Client: Which surface of the target does this nanobody cover?

Consultant: A helical patch mixing hydrophobic side chains with arginines, and a neighbouring acidic cluster, on a nucleotidyltransferase family protein from Granulicella tundricola. All structures and binding outcomes here are computed, not measured.

Client: The target sequence is: MRKAVRVLAEHGIPSLVVGGYAVQEHGYARFTSDVDIVVPDVAAAMERLSISGFRVNPGSSMTLTDRVSKVEIDLLPGDGAVGPGPLMLPLPAVVSEEPTIATLRTLIEIKLSSYLGSPVSRLRDLADVIELIKANDLDESFALHEAVAGKFIEVLRDMRAEGNRSK

The starting nanobody, numbered sequentially rather than by an antibody scheme, is: QVQLVESGGGLVQAGGSLRLSCAASGYTSGIETFGWFRQAPGKEREGVAAMDPVVPLTLYADSVKGRFTISRDKGKNTVYLQMDSLKPEDTATYYCAANTKPSFTEDGYHWGQGTQVTVSS

The two are predicted to dock like this:
């Protein structure tokens, strides 16, 4: 992860870390084998990384593997759709050699948007939101984009109902 | 290499029941989610049910809620779809899927060969 972010920063490319690493940073420790990085221009970032110690994965336009560590990097288009869901990925603006991690709000917003767009395919995104709620003791006062706020309230309600039934 | 093998499909009358099974093998790291999908002739593949093997979380398409149940046998790495109160519109090829890498790419999904379910009126 740090190597990829550093290469992008050396070429003035902003980046934002999302996905499983951002989930870990916000208190839900789960295994993740991939690093998901949002960039303004995927093609430009792919080109720069591919000459800086990363191999483009066969048959992929957005995935590279570090030739040394074997860590896979998934690049995601900033201001691009998160599947057919209601929200777009944020457009990164920060150029930094240190990883810029998505805020808890942003992470939950894009995961709920991803889930709403393809619920059966994206169930892990909902599972991550549930565990982030637990890890950060979130409630109805946690402000989210209106397009996903209703779903967030529904999730909180369902979690409380499940807790009551376990008795 | 992850391999998924479905079984339990067949012909059943409306109102009947079937239980599909999906045996998962050949994986070396954790499977993130399991899902059942279906595709009727001339239609796009649609998600039917999913479960997270770590968080006790299940999901159903609205069209099957209350009729279908997804479950897992952790000891055998087998996922089931219990289908009750079957309707002719449930007729489709049913696919088991396992996701080992939940990114926005398609690289993490592994699919079975499918099993035919036909519900006669």
């Amino acid at each position: 992860m740090r190597k990829a972010v550093r290469v992008l920063a050396e070429h003035g490319i902003p980046s934002l870390v999302v996905g499983g690493y951002a989930v870990q940073e916000h208190g839900y420790a789960r295994f993740t084998s991939d690093v998901d990085i949002v960039v303004p221009d995927v093609a430009a970032a792919m080109e720069r990384l591919s000459i800086s110690g990363f191999r483009v994965n066969p048959g992929s336009s957005m995935t590279l593997t570090d030739r040394v560590s074997k860590v896979e990097i998934d690049l995601l288009p900033g201001d691009g759709a998160v599947g057919p869901g209601p929200l777009m990925l944020p457009l990164p603006a920060v150029v930094s050699e240190e990883p810029t991690i998505a805020t808890l709000r942003t992470l939950i917003e894009i995961k709920l948007s991803s889930y709403l767009g393809s619920p059966v395919s994206r169930l892990r995104d909902l599972a991550d939101v549930i565990e982030l709620i637990k890890a950060n003791d979130l409630d109805e006062s946690f402000a989210l984009h209106e397009a996903v706020a209703g779903k967030f309230i529904e999730v909180l309600r369902d979690m409380r109902a499940e807790g009551n039934r376990s008795k | 290499q992850v391999q998924l093998v479905e079984s339990g499909g067949g012909l059943v009358q409306a109102g009947g029941s079937l239980r599909l099974s999906c045996a998962a093998s050949g994986y070396t790291s954790g499977i993130e989610t399991f899902g059942w999908f279906r595709q009727a002739p001339g239609k796009e593949r649609e998600g039917v049910a999913a479960m997270d093997p770590v968080v006790p979380l299940t999901l159903y398409a609205d069209s099957v809620k209350g009729r279908f149940t997804i479950s897992r046998d952790k000891g055998k790495n087998t996922v089931y779809l219990q289908m009750d109160s079957l309707k002719p519109e449930d007729t489709a090829t049913y696919y088991c899927a396992a996701n080992t890498k939940p990114s926005f790419t398609e690289d993490g999904y592994h699919w079975g060969q499918g099993t035919q379910v036909t519900v006669s009126s």

Consider E32D in CDR1, where Glu32 forms salt bridges with the target's Arg30 and Arg124. Does it raise, lower or preserve binding?

Consultant: It preserves predicted binding, so the starting design stays. The shorter Asp32 keeps the salt bridge and backbone hydrogen bond to Arg124 but loses Arg30, suggesting that bridge is dispensable.

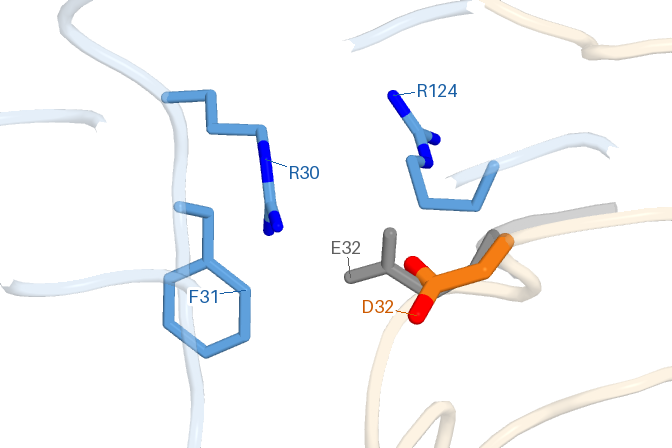
E32D beside target Arg30 and Arg124, with the old side chain gray, the new one orange and target residues blue. Throughout, dashed lines are the polar contacts of just the one model drawn; the text follows the consensus of the predictions, so the two can differ.

Client: Val55 in CDR2 rests on target Ala127 and Glu131, and Lys101 in CDR3 pairs with target Asp34, Glu72 and Asp74. With E32D/V55T/K101R, would the binder hold on more firmly?

Consultant: Yes, more firmly in the prediction, making this the best design so far. Arg101 keeps those salt bridges, Asp32 holds target Arg124, and Thr55 only grazes the surface. Binder Asn99 gains a hydrogen bond to the target's Ser121 backbone. Arginine's broad charged group may suit the acidic cluster, but its effect isn't isolated.

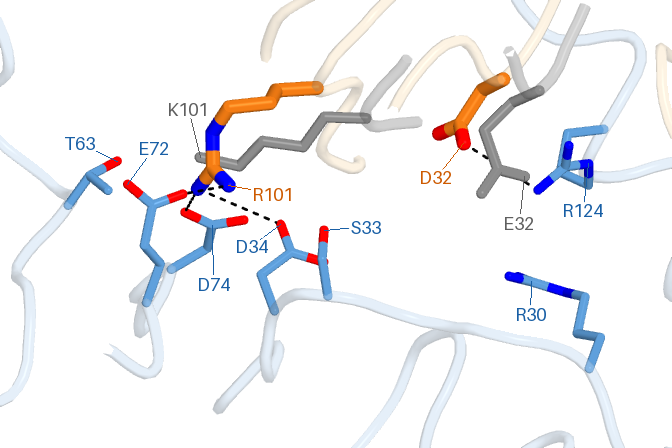
K101R and E32D with target Asp34, Glu72, Asp74 and Arg124.

Client: Thr105 in CDR3 brushes target Met62, Leu76 and Pro77. What consequence does T105V have?

Consultant: Essentially none for predicted binding, and it isn't kept. Val105 settles against Met62, but that hydrophobic contact apparently adds little.

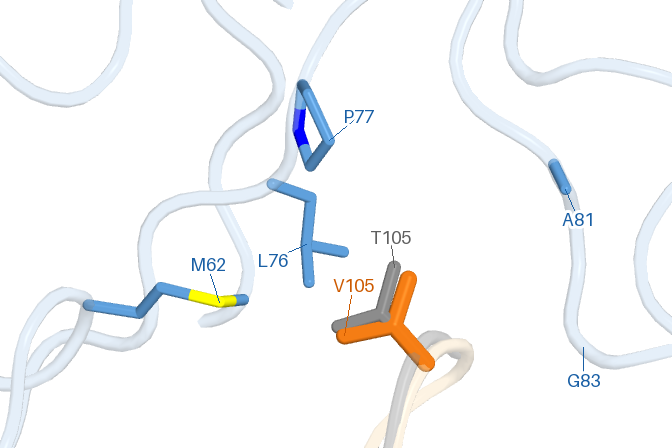
T105V with target Met62, Leu76 and Pro77.

Client: Ala50 in CDR2 sits against target Val120. Describe the consequence of A50D.

Consultant: Decline, and a large predicted one. No reliable bound arrangement emerges, so the mutation is dropped. Burying a charge against valine is probably costly.

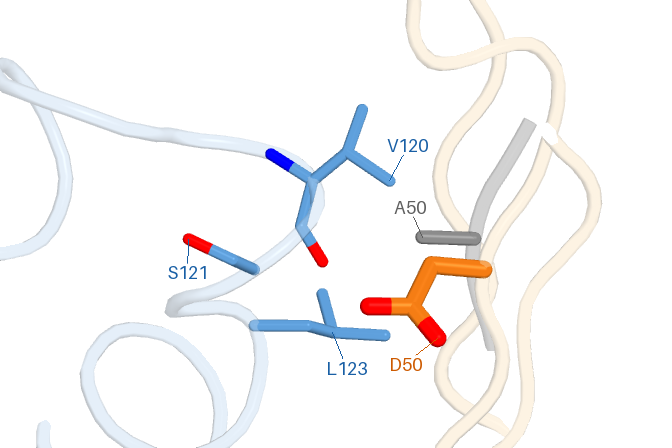
A50D with target Val120, Ser121 and Leu123.

Client: In CDR2, Asp52 pairs with target Arg124 and touches Ala127, while Thr55 grazes target Tyr28, Ala127 and Glu131. If I introduce D52K/T55F, does binding go down?

Consultant: Yes, predicted binding drops sharply, leaving no trustworthy contacts to inspect. Lysine may repel Arg124, and phenylalanine may be too bulky; either could be responsible.

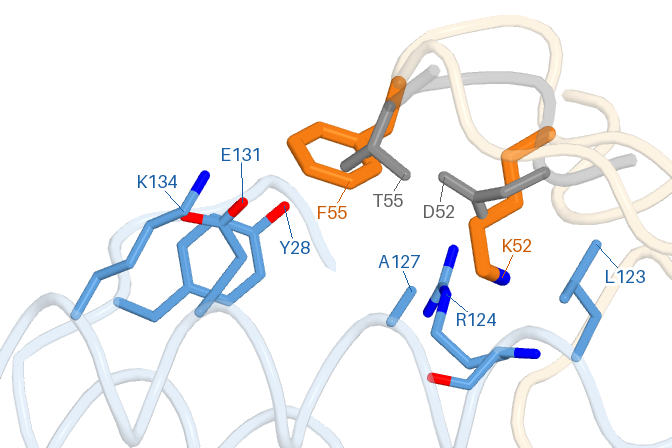
D52K/T55F with target Tyr28, Arg124, Ala127 and Glu131.

Client: Consider T33F/L57V. Thr33 in CDR1 skims target Val120, Ser121, Leu123 and Arg124; Leu57 in CDR2 lies against target Leu123, Leu126, Ala127 and Ile130. Is binding raised, lowered or preserved?

Consultant: Greatly lowered in the prediction, with no convincing placement of the binder. A ring at 33 could crowd the helix, while the shorter valine could leave the hydrophobic patch poorly covered.

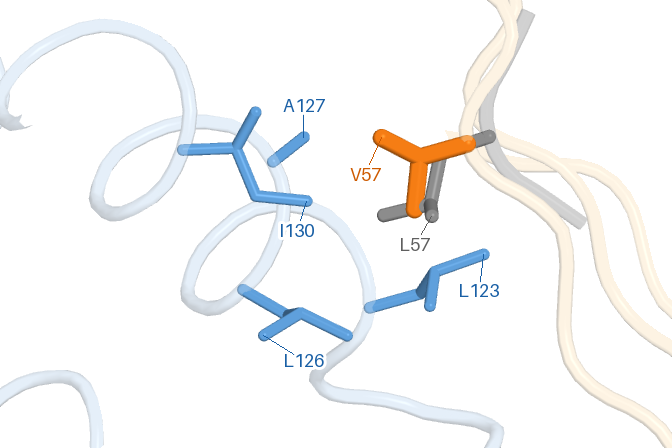
L57V with target Leu123, Leu126, Ala127 and Ile130.

Client: Binder Asp52 still pairs with target Arg124, and Glu106 in CDR3 just reaches target Arg122. Would D52G/E106D hold on more firmly?

Consultant: No, it is predicted to hold less firmly, and isn't kept. Asp106 gains a backbone hydrogen bond to Arg122, but Gly52 loses the salt bridge, and binder Asp32 and Asn99 lose hydrogen bonds. A looser grip around Arg124 is a plausible cause, though the mutations aren't separated.

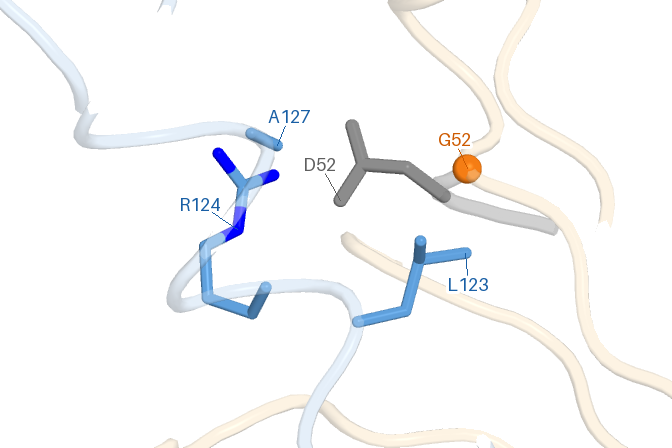
D52G with target Leu123, Arg124 and Ala127.

Client: Binder Asp32 has a salt bridge and a backbone hydrogen bond to target Arg124. What does D32T do to binding?

Consultant: Modelled binding is about unchanged, so Asp32 stays. Threonine loses both interactions yet still leans on Arg124, suggesting that a charge here is optional.

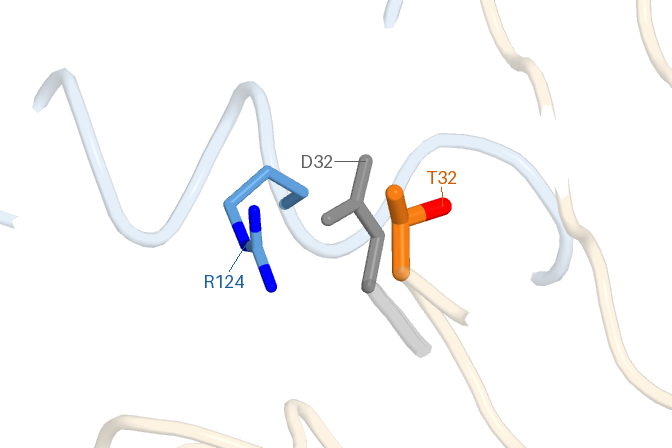
D32T with target Arg124.

Client: Asp107 in CDR3 forms a salt bridge with target Arg122. What is your verdict on D107L?

Consultant: Improvement, as predicted binding goes, and it becomes the best design so far. The bridge disappears and Leu107 only brushes target Met62, while binder Pro102 gains contact with target Met62 and Asp74. Perhaps the loop seats better, or the exposed bridge scarcely repays the cost of stripping water from its charges.

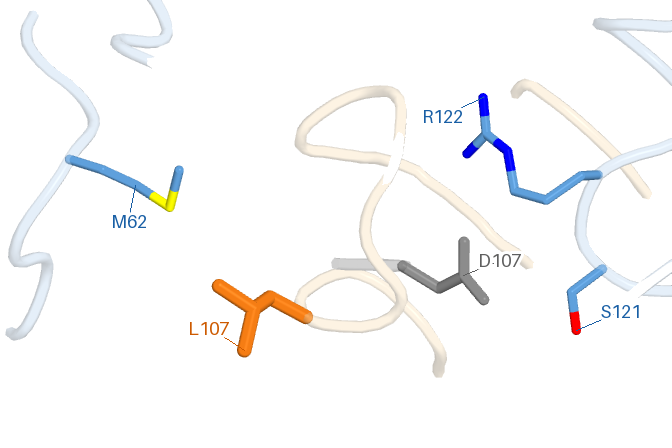
D107L with target Met62, Ser121 and Arg122.

Client: In CDR2, Val54 grazes target Tyr28 and Arg124, Thr55 now meets target Glu131, and Leu57 covers the hydrophobic patch. If I introduce V54Y/T55N/L57Q, does binding fall?

Consultant: Yes, steeply in the prediction, and no dependable complex results. Polar glutamine probably suits that patch poorly, though the other mutations may contribute.

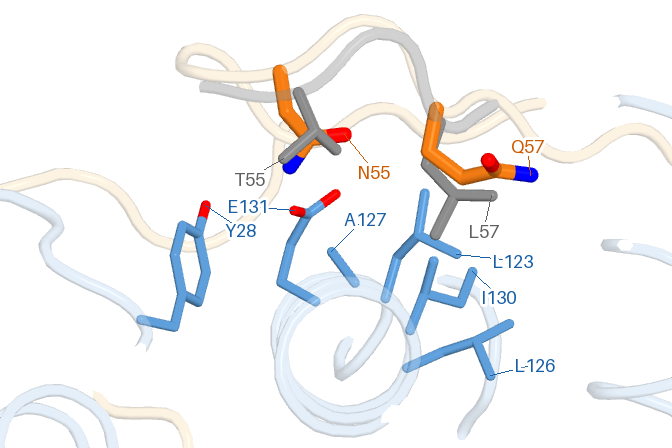
L57Q and T55N overlaid on the earlier pose, with target Leu123, Leu126, Ile130 and Glu131.

Client: Consider G35W/M51L/T55R. Gly35 in CDR1 and Met51 in CDR2 lightly touch target Val120 and Leu123 respectively, and Thr55 meets target Glu131. Does binding rise, fall or hold?

Consultant: Computed binding falls a long way, with the binder's position unresolved. Tryptophan may not fit where glycine sits, and arginine adds bulk and charge, but no single cause can be assigned.

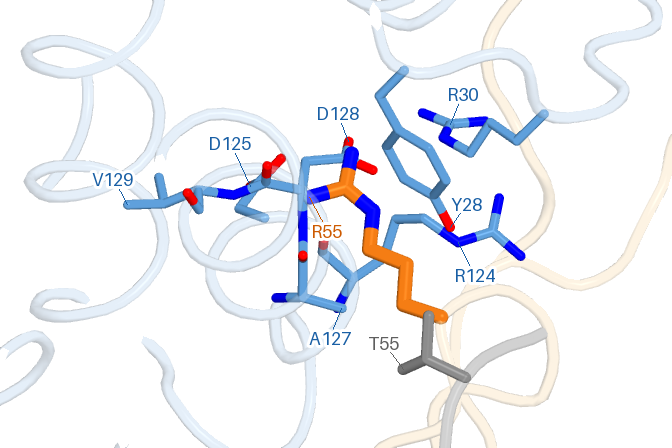
T55R overlaid on the earlier pose, with target Tyr28, Arg124, Asp125 and Asp128.

Client: Phe34 in CDR1 has no steady target contact, and Tyr109 in CDR3 rests on target Ser121. Would F34M/Y109T grip more firmly?

Consultant: No, about as firmly as before by prediction, so the pair isn't kept. Met34 makes no steady contact either, and Thr109 hardly reaches Ser121. Binder Asn99 now presses against Ser121, possibly compensating.

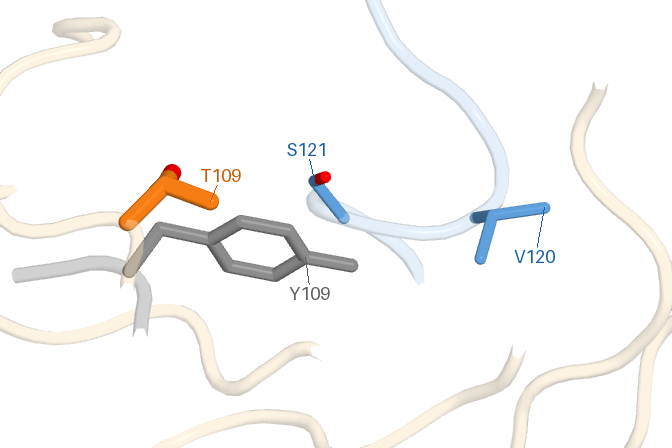
Y109T with target Val120 and Ser121.

Client: What consequence does M51L/Y109T have, with binder Met51 skimming target Leu123 and Tyr109 resting on target Ser121?

Consultant: Predicted binding becomes stronger, giving a new best design so far. Both new side chains touch the target only lightly. Binder Asp52 gains packing against target Leu123 and Arg124, while binder Asn99 trades its hydrogen bond to Ser121 for packing. Since Y109T brings no gain alongside F34M, Leu51 may help by settling CDR2, but neither mutation is tested alone.

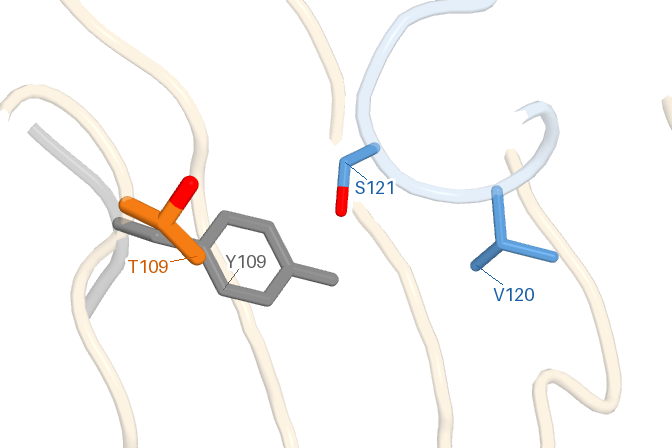
Y109T, from M51L/Y109T, with target Val120 and Ser121.

Client: Ser29 in CDR1 makes a backbone hydrogen bond to target Ser33, binder Leu57 covers the hydrophobic patch, and binder Arg101 engages the acidic cluster. If I introduce S29T/L57R/R101W, does binding go down?

Consultant: Yes, the predicted loss is large, with no credible docking. Likely reasons are the charge placed on a hydrophobic surface and the charge withdrawn from the acids, in unknown shares.

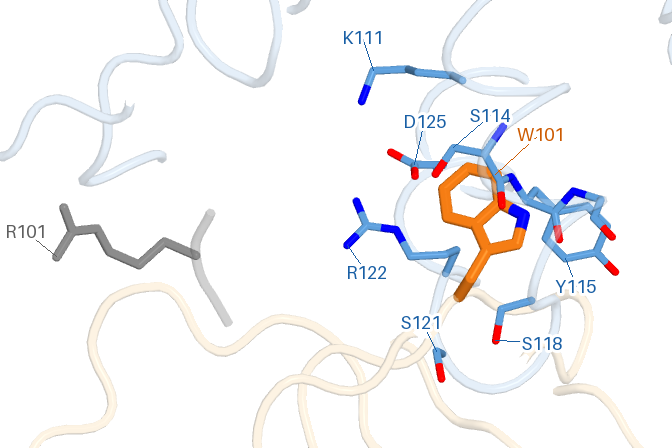
R101W overlaid on the earlier pose, with target Ser114, Tyr115 and Arg122.

Client: Consider T33V/T55F. Binder Thr33 now contacts target Ser121 and Leu123 and hydrogen-bonds to the Arg124 backbone; binder Thr55 grazes target Tyr28, Ala127 and Glu131. Does this raise, lower or preserve binding?

Consultant: It lowers predicted binding severely, leaving no reliable complex. Valine lacks the hydroxyl for that hydrogen bond, but Phe55 also appears in an earlier large decline, so either may matter.

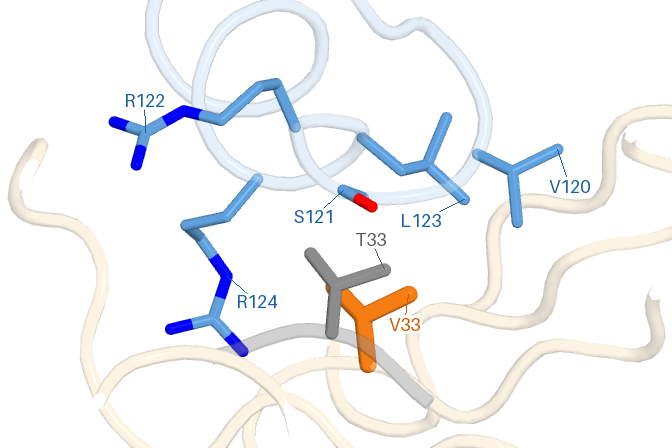
T33V with target Ser121, Leu123 and Arg124.

Client: Which design is best overall?

Consultant: The one carrying E32D/M51L/V55T/K101R/D107L/Y109T, with a confidently modelled interface and far better predicted binding than the start. Its sequence is: QVQLVESGGGLVQAGGSLRLSCAASGYTSGIDTFGWFRQAPGKEREGVAALDPVTPLTLYADSVKGRFTISRDKGKNTVYLQMDSLKPEDTATYYCAANTRPSFTELGTHWGQGTQVTVSS

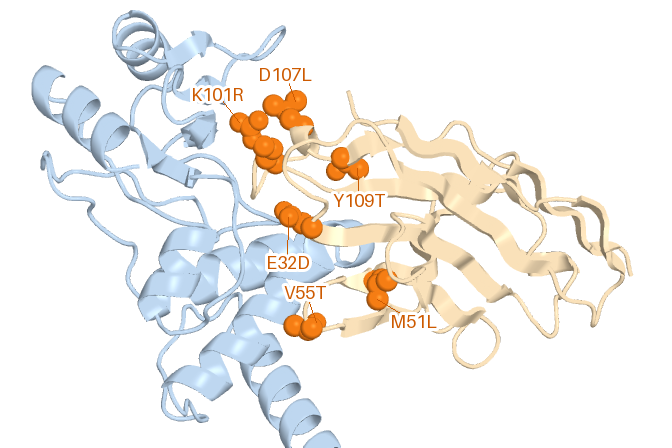
The final complex, with the target pale blue, the binder pale orange and side chains that differ from the start as orange spheres.

Client: What does this target want from a binder?

Consultant: The predictions favor hydrophobic cover for the target helix around Val120 and Leu123, supplied by binder Phe37, a small Ala50, Leu57 and Leu59. Target Arg124 is held by an acid at binder position 52 and a hydrogen bond from Thr33, while the acid at 32 seems optional.

In CDR3, they favor a positive residue at 101 facing target Asp34, Glu72 and Asp74, and leucine over aspartate at 107, near target Met62. Binder Phe104 nestles among target Val18, Leu76, Val82 and Ile110, though no trial varies it.

They argue against an acid at binder position 50. On the less certain evidence of combined mutations, they also disfavor shorter or polar residues at 57, bulk at 33, 35 or 55, and losing the charges at 52 and 101.